The target is a Big-1 domain-containing protein from Caldilineaceae.

Target sequence: MERVNEQSTAYVTATFRDKTGTAATPTAISYRIDDVATGQEIRDDTAITPAASTVEITLTPADNAMVSATRPIEVHALTVTATYGDADAVRGVYLFEVANLMAVA

Starting minibinder: DVNYLIELKGPSGSGIRLIFTQQDGILFIELSSKDPDFPSRRIEIPLSEDISHLEVLRIALEIAEEFEREFERFLRRNR

All structures and binding effects described here were computed rather than measured.

## Mutant 1: L5Y and F20L

L5 and F20, on the binder's first and second strands, made backbone hydrogen bonds with target R17 and V93, respectively. The substitutions were strongly disfavored by the calculation. Both bonds survived, and Y5 added packing against target D18 and K19, but binder I6 and Q23 lost contact with target R91 and V90, suggesting a shift in how the strands sat.

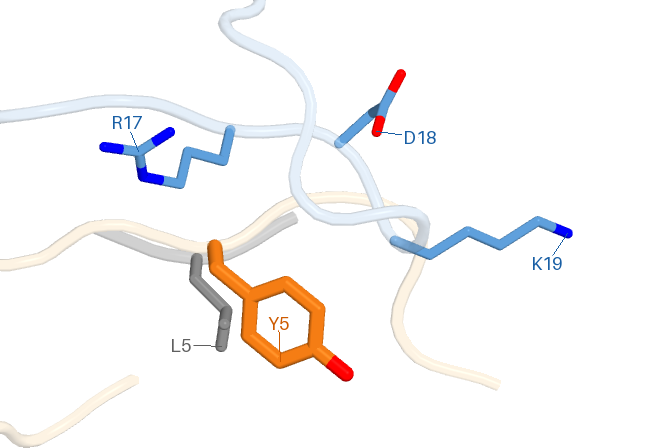
L5Y beside target R17, D18 and K19, with the old side chain gray, the new one orange and target residues blue. Only one of the repeated predictions is pictured each time, with dashes for its possible hydrogen bonds; a bond that most other predictions lack is treated as absent in the text.

## Mutant 2: R58P and E68D

On the binder's helix, R58 hydrogen-bonded to the backbone of target V36 and A37, while E68 bonded to and lay against target M1. Predicted binding was much weaker. D68 kept only the hydrogen bond, and P58 merely grazed V36. Proline cannot replace arginine's donors and may also have distorted the helix.

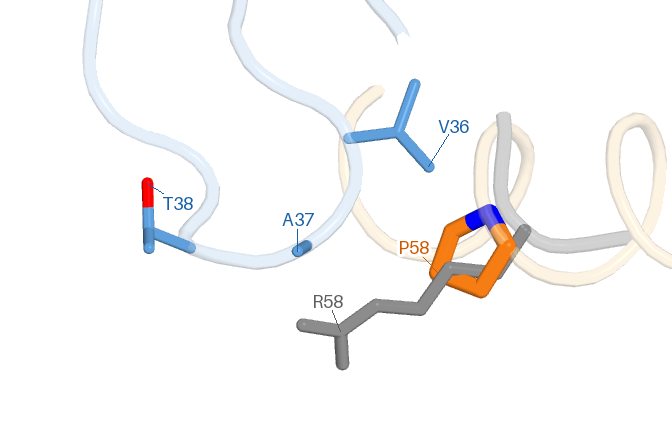
R58P near target V36, A37 and T38.

## Mutant 3: G10M and F20I

Binder loop residue G10 and strand residue F20 bonded through their backbones to target E2 and V93. Predicted binding was essentially unchanged, so the starting design remained the current lead. M10 reached target E2, V4, V12, Y94 and F96, and I20 met V93 and L95. The contacts do not explain why this extra packing brought no gain.

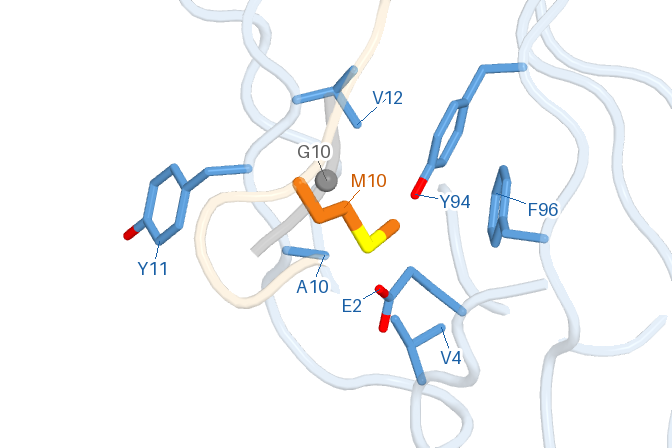
G10M among target E2, V4, V12, Y94 and F96.

## Mutant 4: L5M and L57R

Binder L5 paired with target R17, and helix residue L57 rested on target V36, A77 and V93. This mutant was predicted to weaken binding severely. It could not be placed reliably on the target, though burying a charge in that nonpolar patch is a plausible cause.

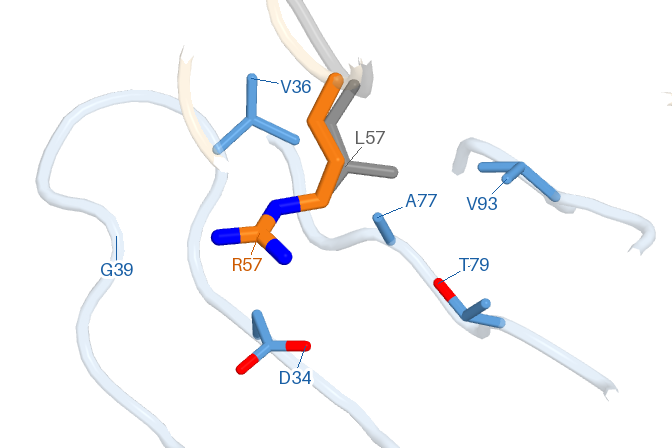
L57R with target D34, V36, A77 and V93.

## Mutant 5: P11W and F20S

Binder loop residue P11 only brushed target E2, Y11 and Y94, while F20 paired with target V93. The calculation heavily disfavored the pair. W11 made extensive contacts, including target V4, V12, Y94 and F96, but binder G10 lost its bond to E2. Tryptophan may have crowded the loop, or serine left a cavity.

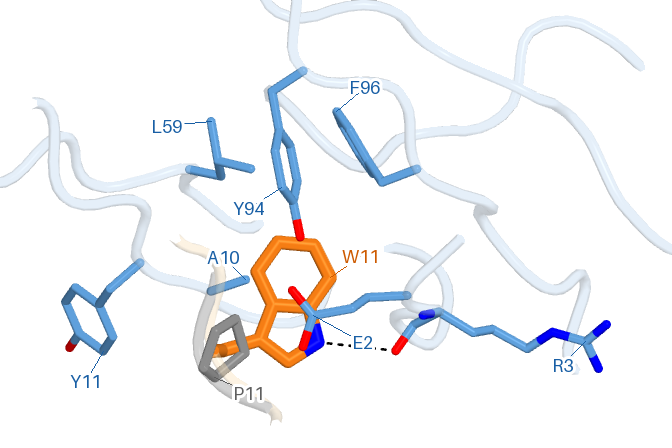
P11W near target E2, R3, Y94 and F96.

## Mutant 6: L5K and L54V

Binder L5 paired with target R17, and helix residue L54 touched target V36 and G39. Predicted binding hardly moved. K5 kept the pairing and V54 retained only G39, suggesting that neither leucine side chain was essential.

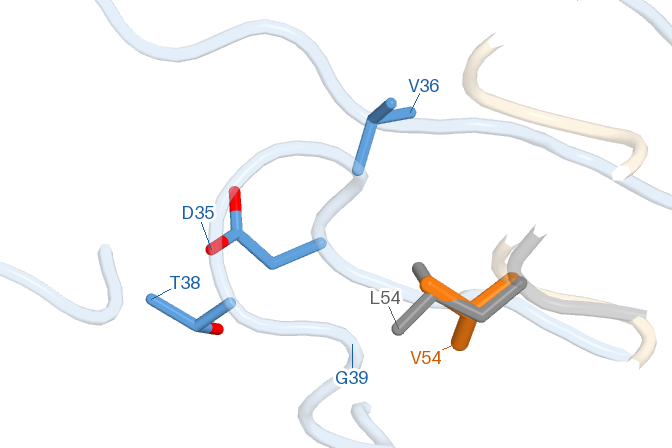
L54V beside target V36, T38 and G39.

## Mutant 7: L8Q and L61I

L8, on the binder's first strand, sat among target V12, A14, V80 and G92 to Y94; helix residue L61 covered target M1, V36, V75 and L95. The substitutions were predicted to weaken binding. Q8 bonded to the G92 backbone, perhaps too little reward for burying an amide, while I61 lost M1 and L95.

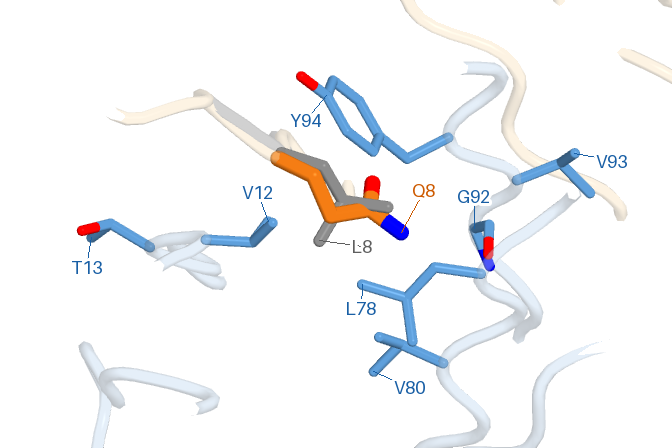
L8Q among target V12, V80, G92 and Y94.

## Mutant 8: L8I and E68K

Binder L8 occupied that hydrophobic pocket, and E68 held target M1. The calculation showed no clear preference. I8 kept target V80, G92 and Y94, while K68 let go of M1, so that contact appeared dispensable here.

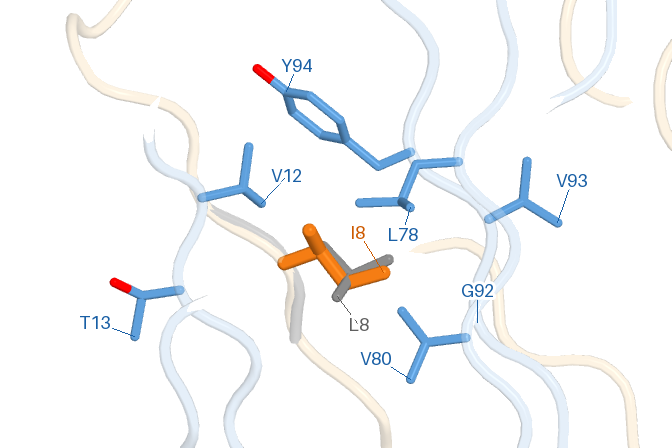
L8I among target V80, G92 and Y94.

## Mutant 9: Q22I and E68D

Q22, on the binder's second strand, paired with target R91, and E68 contacted target M1. Predicted binding stayed about level. Both hydrogen bonds persisted; I22 gained packing on R91 and D68 lost it on M1, changes that were probably small or offsetting.

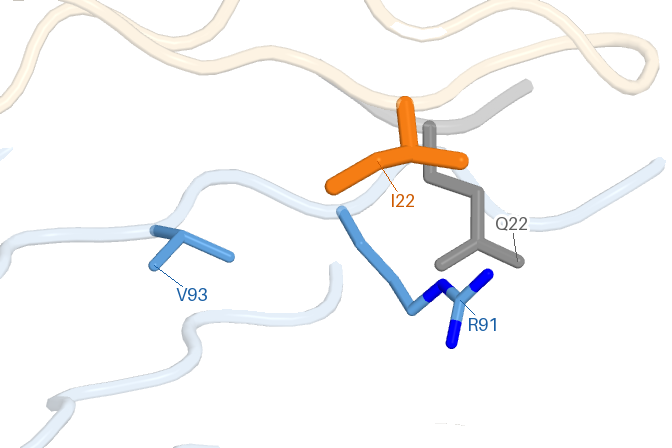
Q22I beside target R91 and V93.

## Mutant 10: L57F and E68K

Binder L57 lay on target V36, A77 and V93, and E68 on target M1. The mutant was strongly disfavored. F57 additionally reached target D34, K68 had no stable partner, and contacts around target V90 and R91 rearranged. Since E68K was tolerated in mutant 8, the bulky ring was the likelier cause.

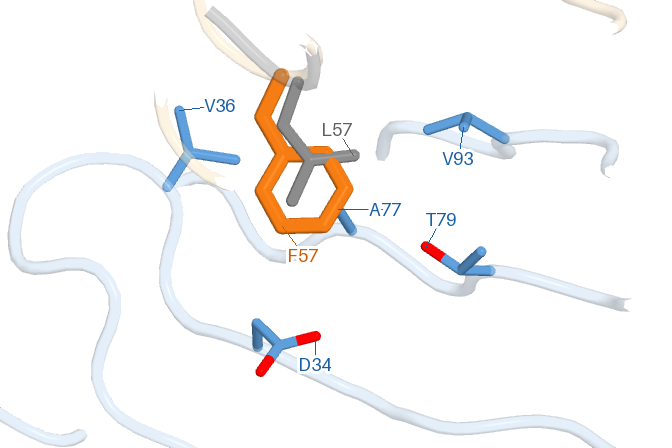
L57F against target D34, V36, A77 and V93.

## Mutant 11: F20Y and R42K

Binder F20 paired with target V93, whereas R42, on the fourth strand, made no lasting target contact. Predicted binding was weaker. Y20 kept the pairing, K42 remained unengaged, and binder Y4 lost target V90. These contacts offer little explanation.

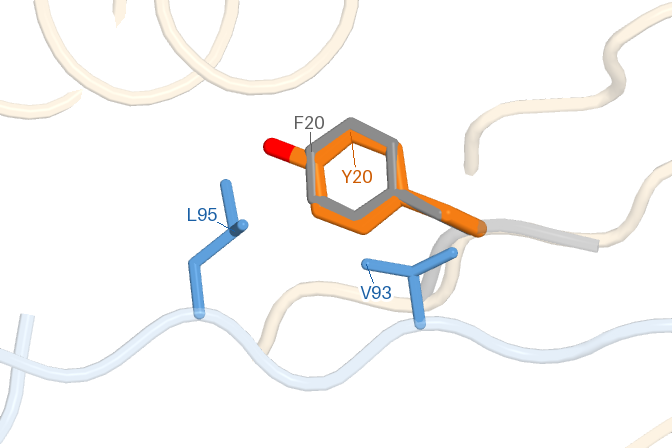
F20Y beside target V93 and L95.

## Mutant 12: L8I and L18Q

Binder L8 filled the pocket around target V80, while L18, on the second strand, had no consistent target partner. The pair was favored by the calculation and became the current lead. I8 retained target V12, A14, V80 and Y94; Q18 lay against Y94 and hydrogen-bonded to the target's L95 backbone. The amide probably helped by satisfying an exposed strand edge, although neither substitution was tested alone.

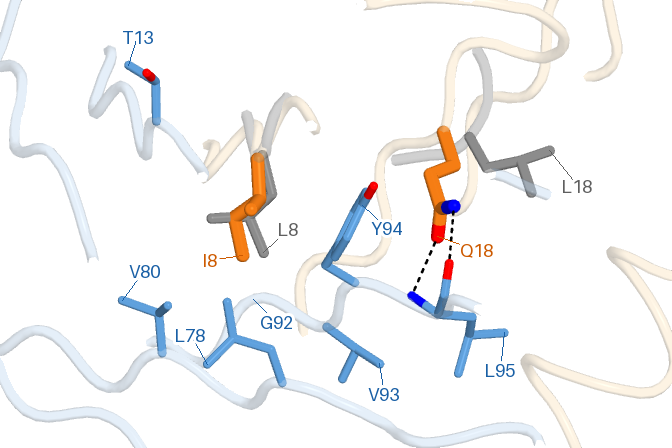
L8I and L18Q with target V80, Y94 and L95.

## Mutant 13: F20H and R58S

In the current lead, F20 both paired with target V93 and packed against V93 and L95, while R58 bonded to the target's A37 backbone. Predicted binding fell sharply. H20 lost L95 and S58 lost the bond. Histidine was perhaps too polar for that surface, and serine too short to reach.

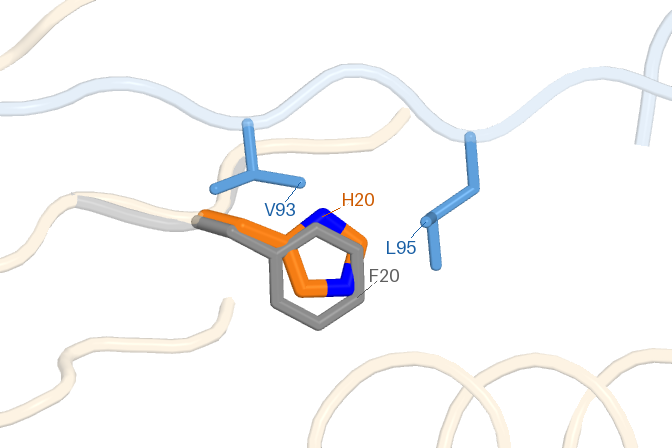
F20H beside target V93 and L95.

## Mutant 14: Y4W and L5N

On the binder's first strand, Y4 contacted target D18, A24, Y84 and V90, and L5 paired with target R17. The calculation disfavored this mutant. Those contacts persisted, but binder Q18 lost target Y94 and L95. The larger ring, or asparagine's poor strand propensity, may have shifted the binder.

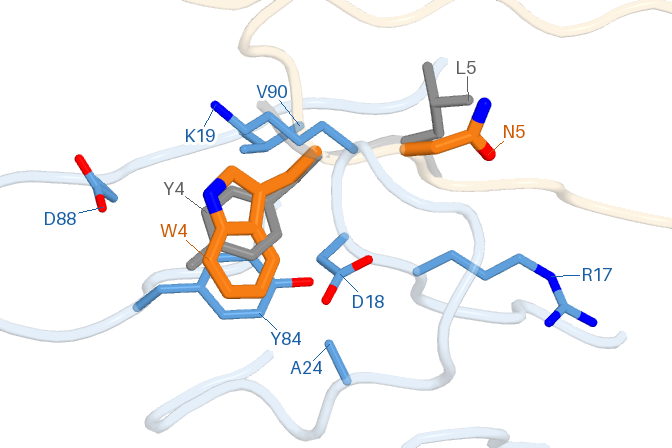
Y4W and L5N near target R17, D18, A24, Y84 and V90.

## Mutant 15: I8M and L54K

Binder I8 touched target V12, A14, V80 and Y94, and L54 touched target V36 and G39. There was no appreciable change in predicted binding. M8 added target L78, G92 and V93, and K54 bonded to the target's T38 backbone, but binder R58 lost its bond to target A37, possibly cancelling any gain.

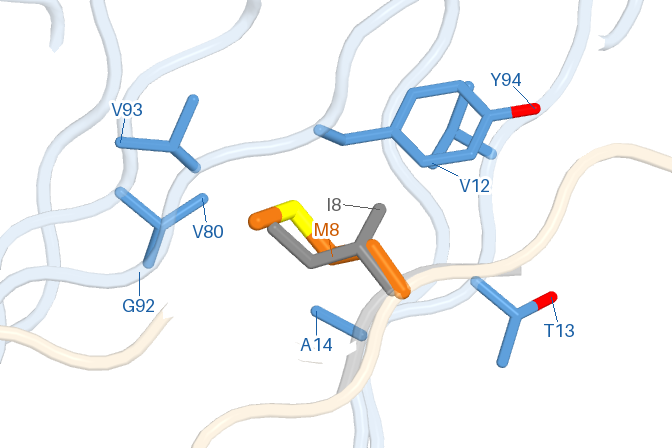
I8M among target V12, A14, V80 and Y94.

## Mutant 16: Q22D and A60M

Binder Q22 paired with target R91, and helix residue A60 scarcely reached target L95. The substitutions were predicted to weaken binding greatly. D22 formed a salt bridge with R91 and M60 met target V93, yet binder I6, I8 and Q18 lost target V80, V12 and Y94, respectively. Methionine may have acted as a wedge, or aspartate destabilized the strand.

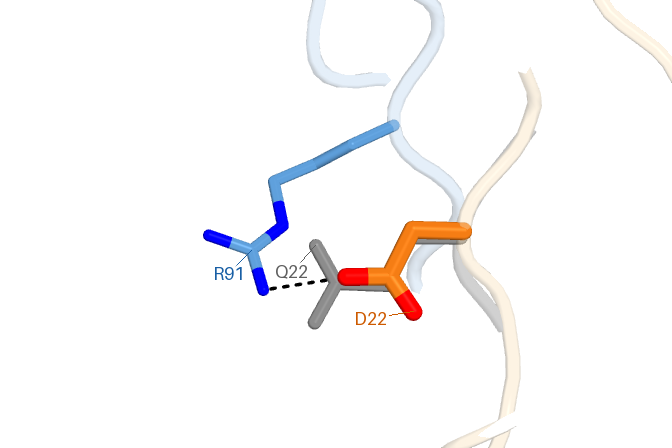
Q22D beside target R91.

## Mutant 17: G10M and F20I

In the current lead, the G10 backbone bonded to target E2 and Y94, and F20 lay against target V93 and L95. Predicted binding was stronger, and both substitutions were kept. M10 packed against target E2, V4, V12, Y94 and F96, plausibly covering exposed hydrophobic surface, while I20 preserved the phenylalanine's contacts. The same pair was neutral in mutant 3, so its benefit apparently depended on binder I8, Q18 or both.

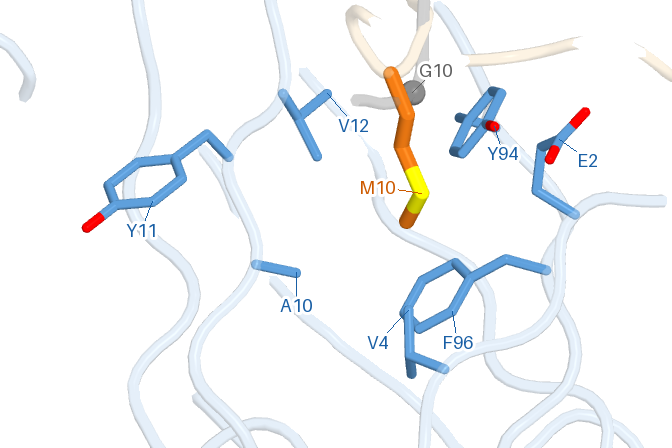
G10M with target E2, V4, V12, Y94 and F96.

## What the predictions favor

The best design was mutant 17, which carried L8I, G10M, L18Q and F20I and had a confidently predicted interface.

Final sequence: DVNYLIEIKMPSGSGIRQIITQQDGILFIELSSKDPDFPSRRIEIPLSEDISHLEVLRIALEIAEEFEREFERFLRRNR

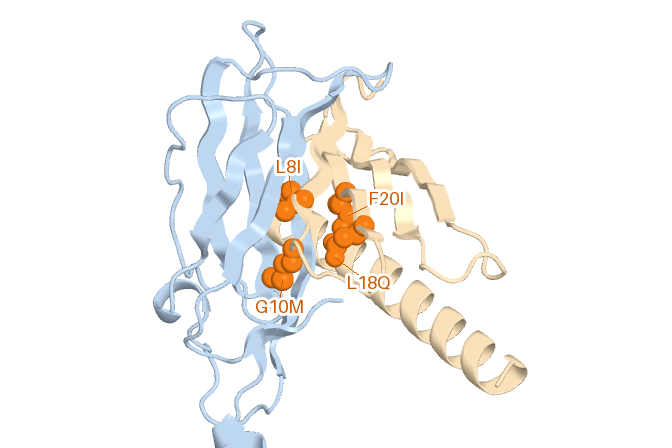
The final complex, with the target pale blue, the binder pale orange and side chains that differ from the start as orange spheres.

The predictions favor a binder that pairs with two target edges: binder positions 3, 5, 7 and 9 along target K19 to T13, and positions 20 and 22 along target V93 and R91. Between these edges, binder Y4, I6 and an aliphatic residue at 8 cover a largely hydrophobic surface. The favored additions came in pairs: isoleucine at 8 with a glutamine at 18 that reaches the target's L95 backbone, then isoleucine at 20 with a methionine at 10 against target Y94 and F96. On the helix, the predictions support keeping leucines at 57 and 61 against the patch around target V36, and arginine at 58 for backbone hydrogen bonds. Binder positions 5, 54 and 68 tolerated some change.

Because substitutions came two at a time, the warnings are inferences: avoid charge or bulk at binder position 57, proline or serine at 58, and polar groups at 8 or 20. Even leucine at 20 appeared in a strongly disfavored mutant. So did W11, D22 and M60, despite their added contacts, which suggests that a new contact helps only when the rest of the interface can accommodate it.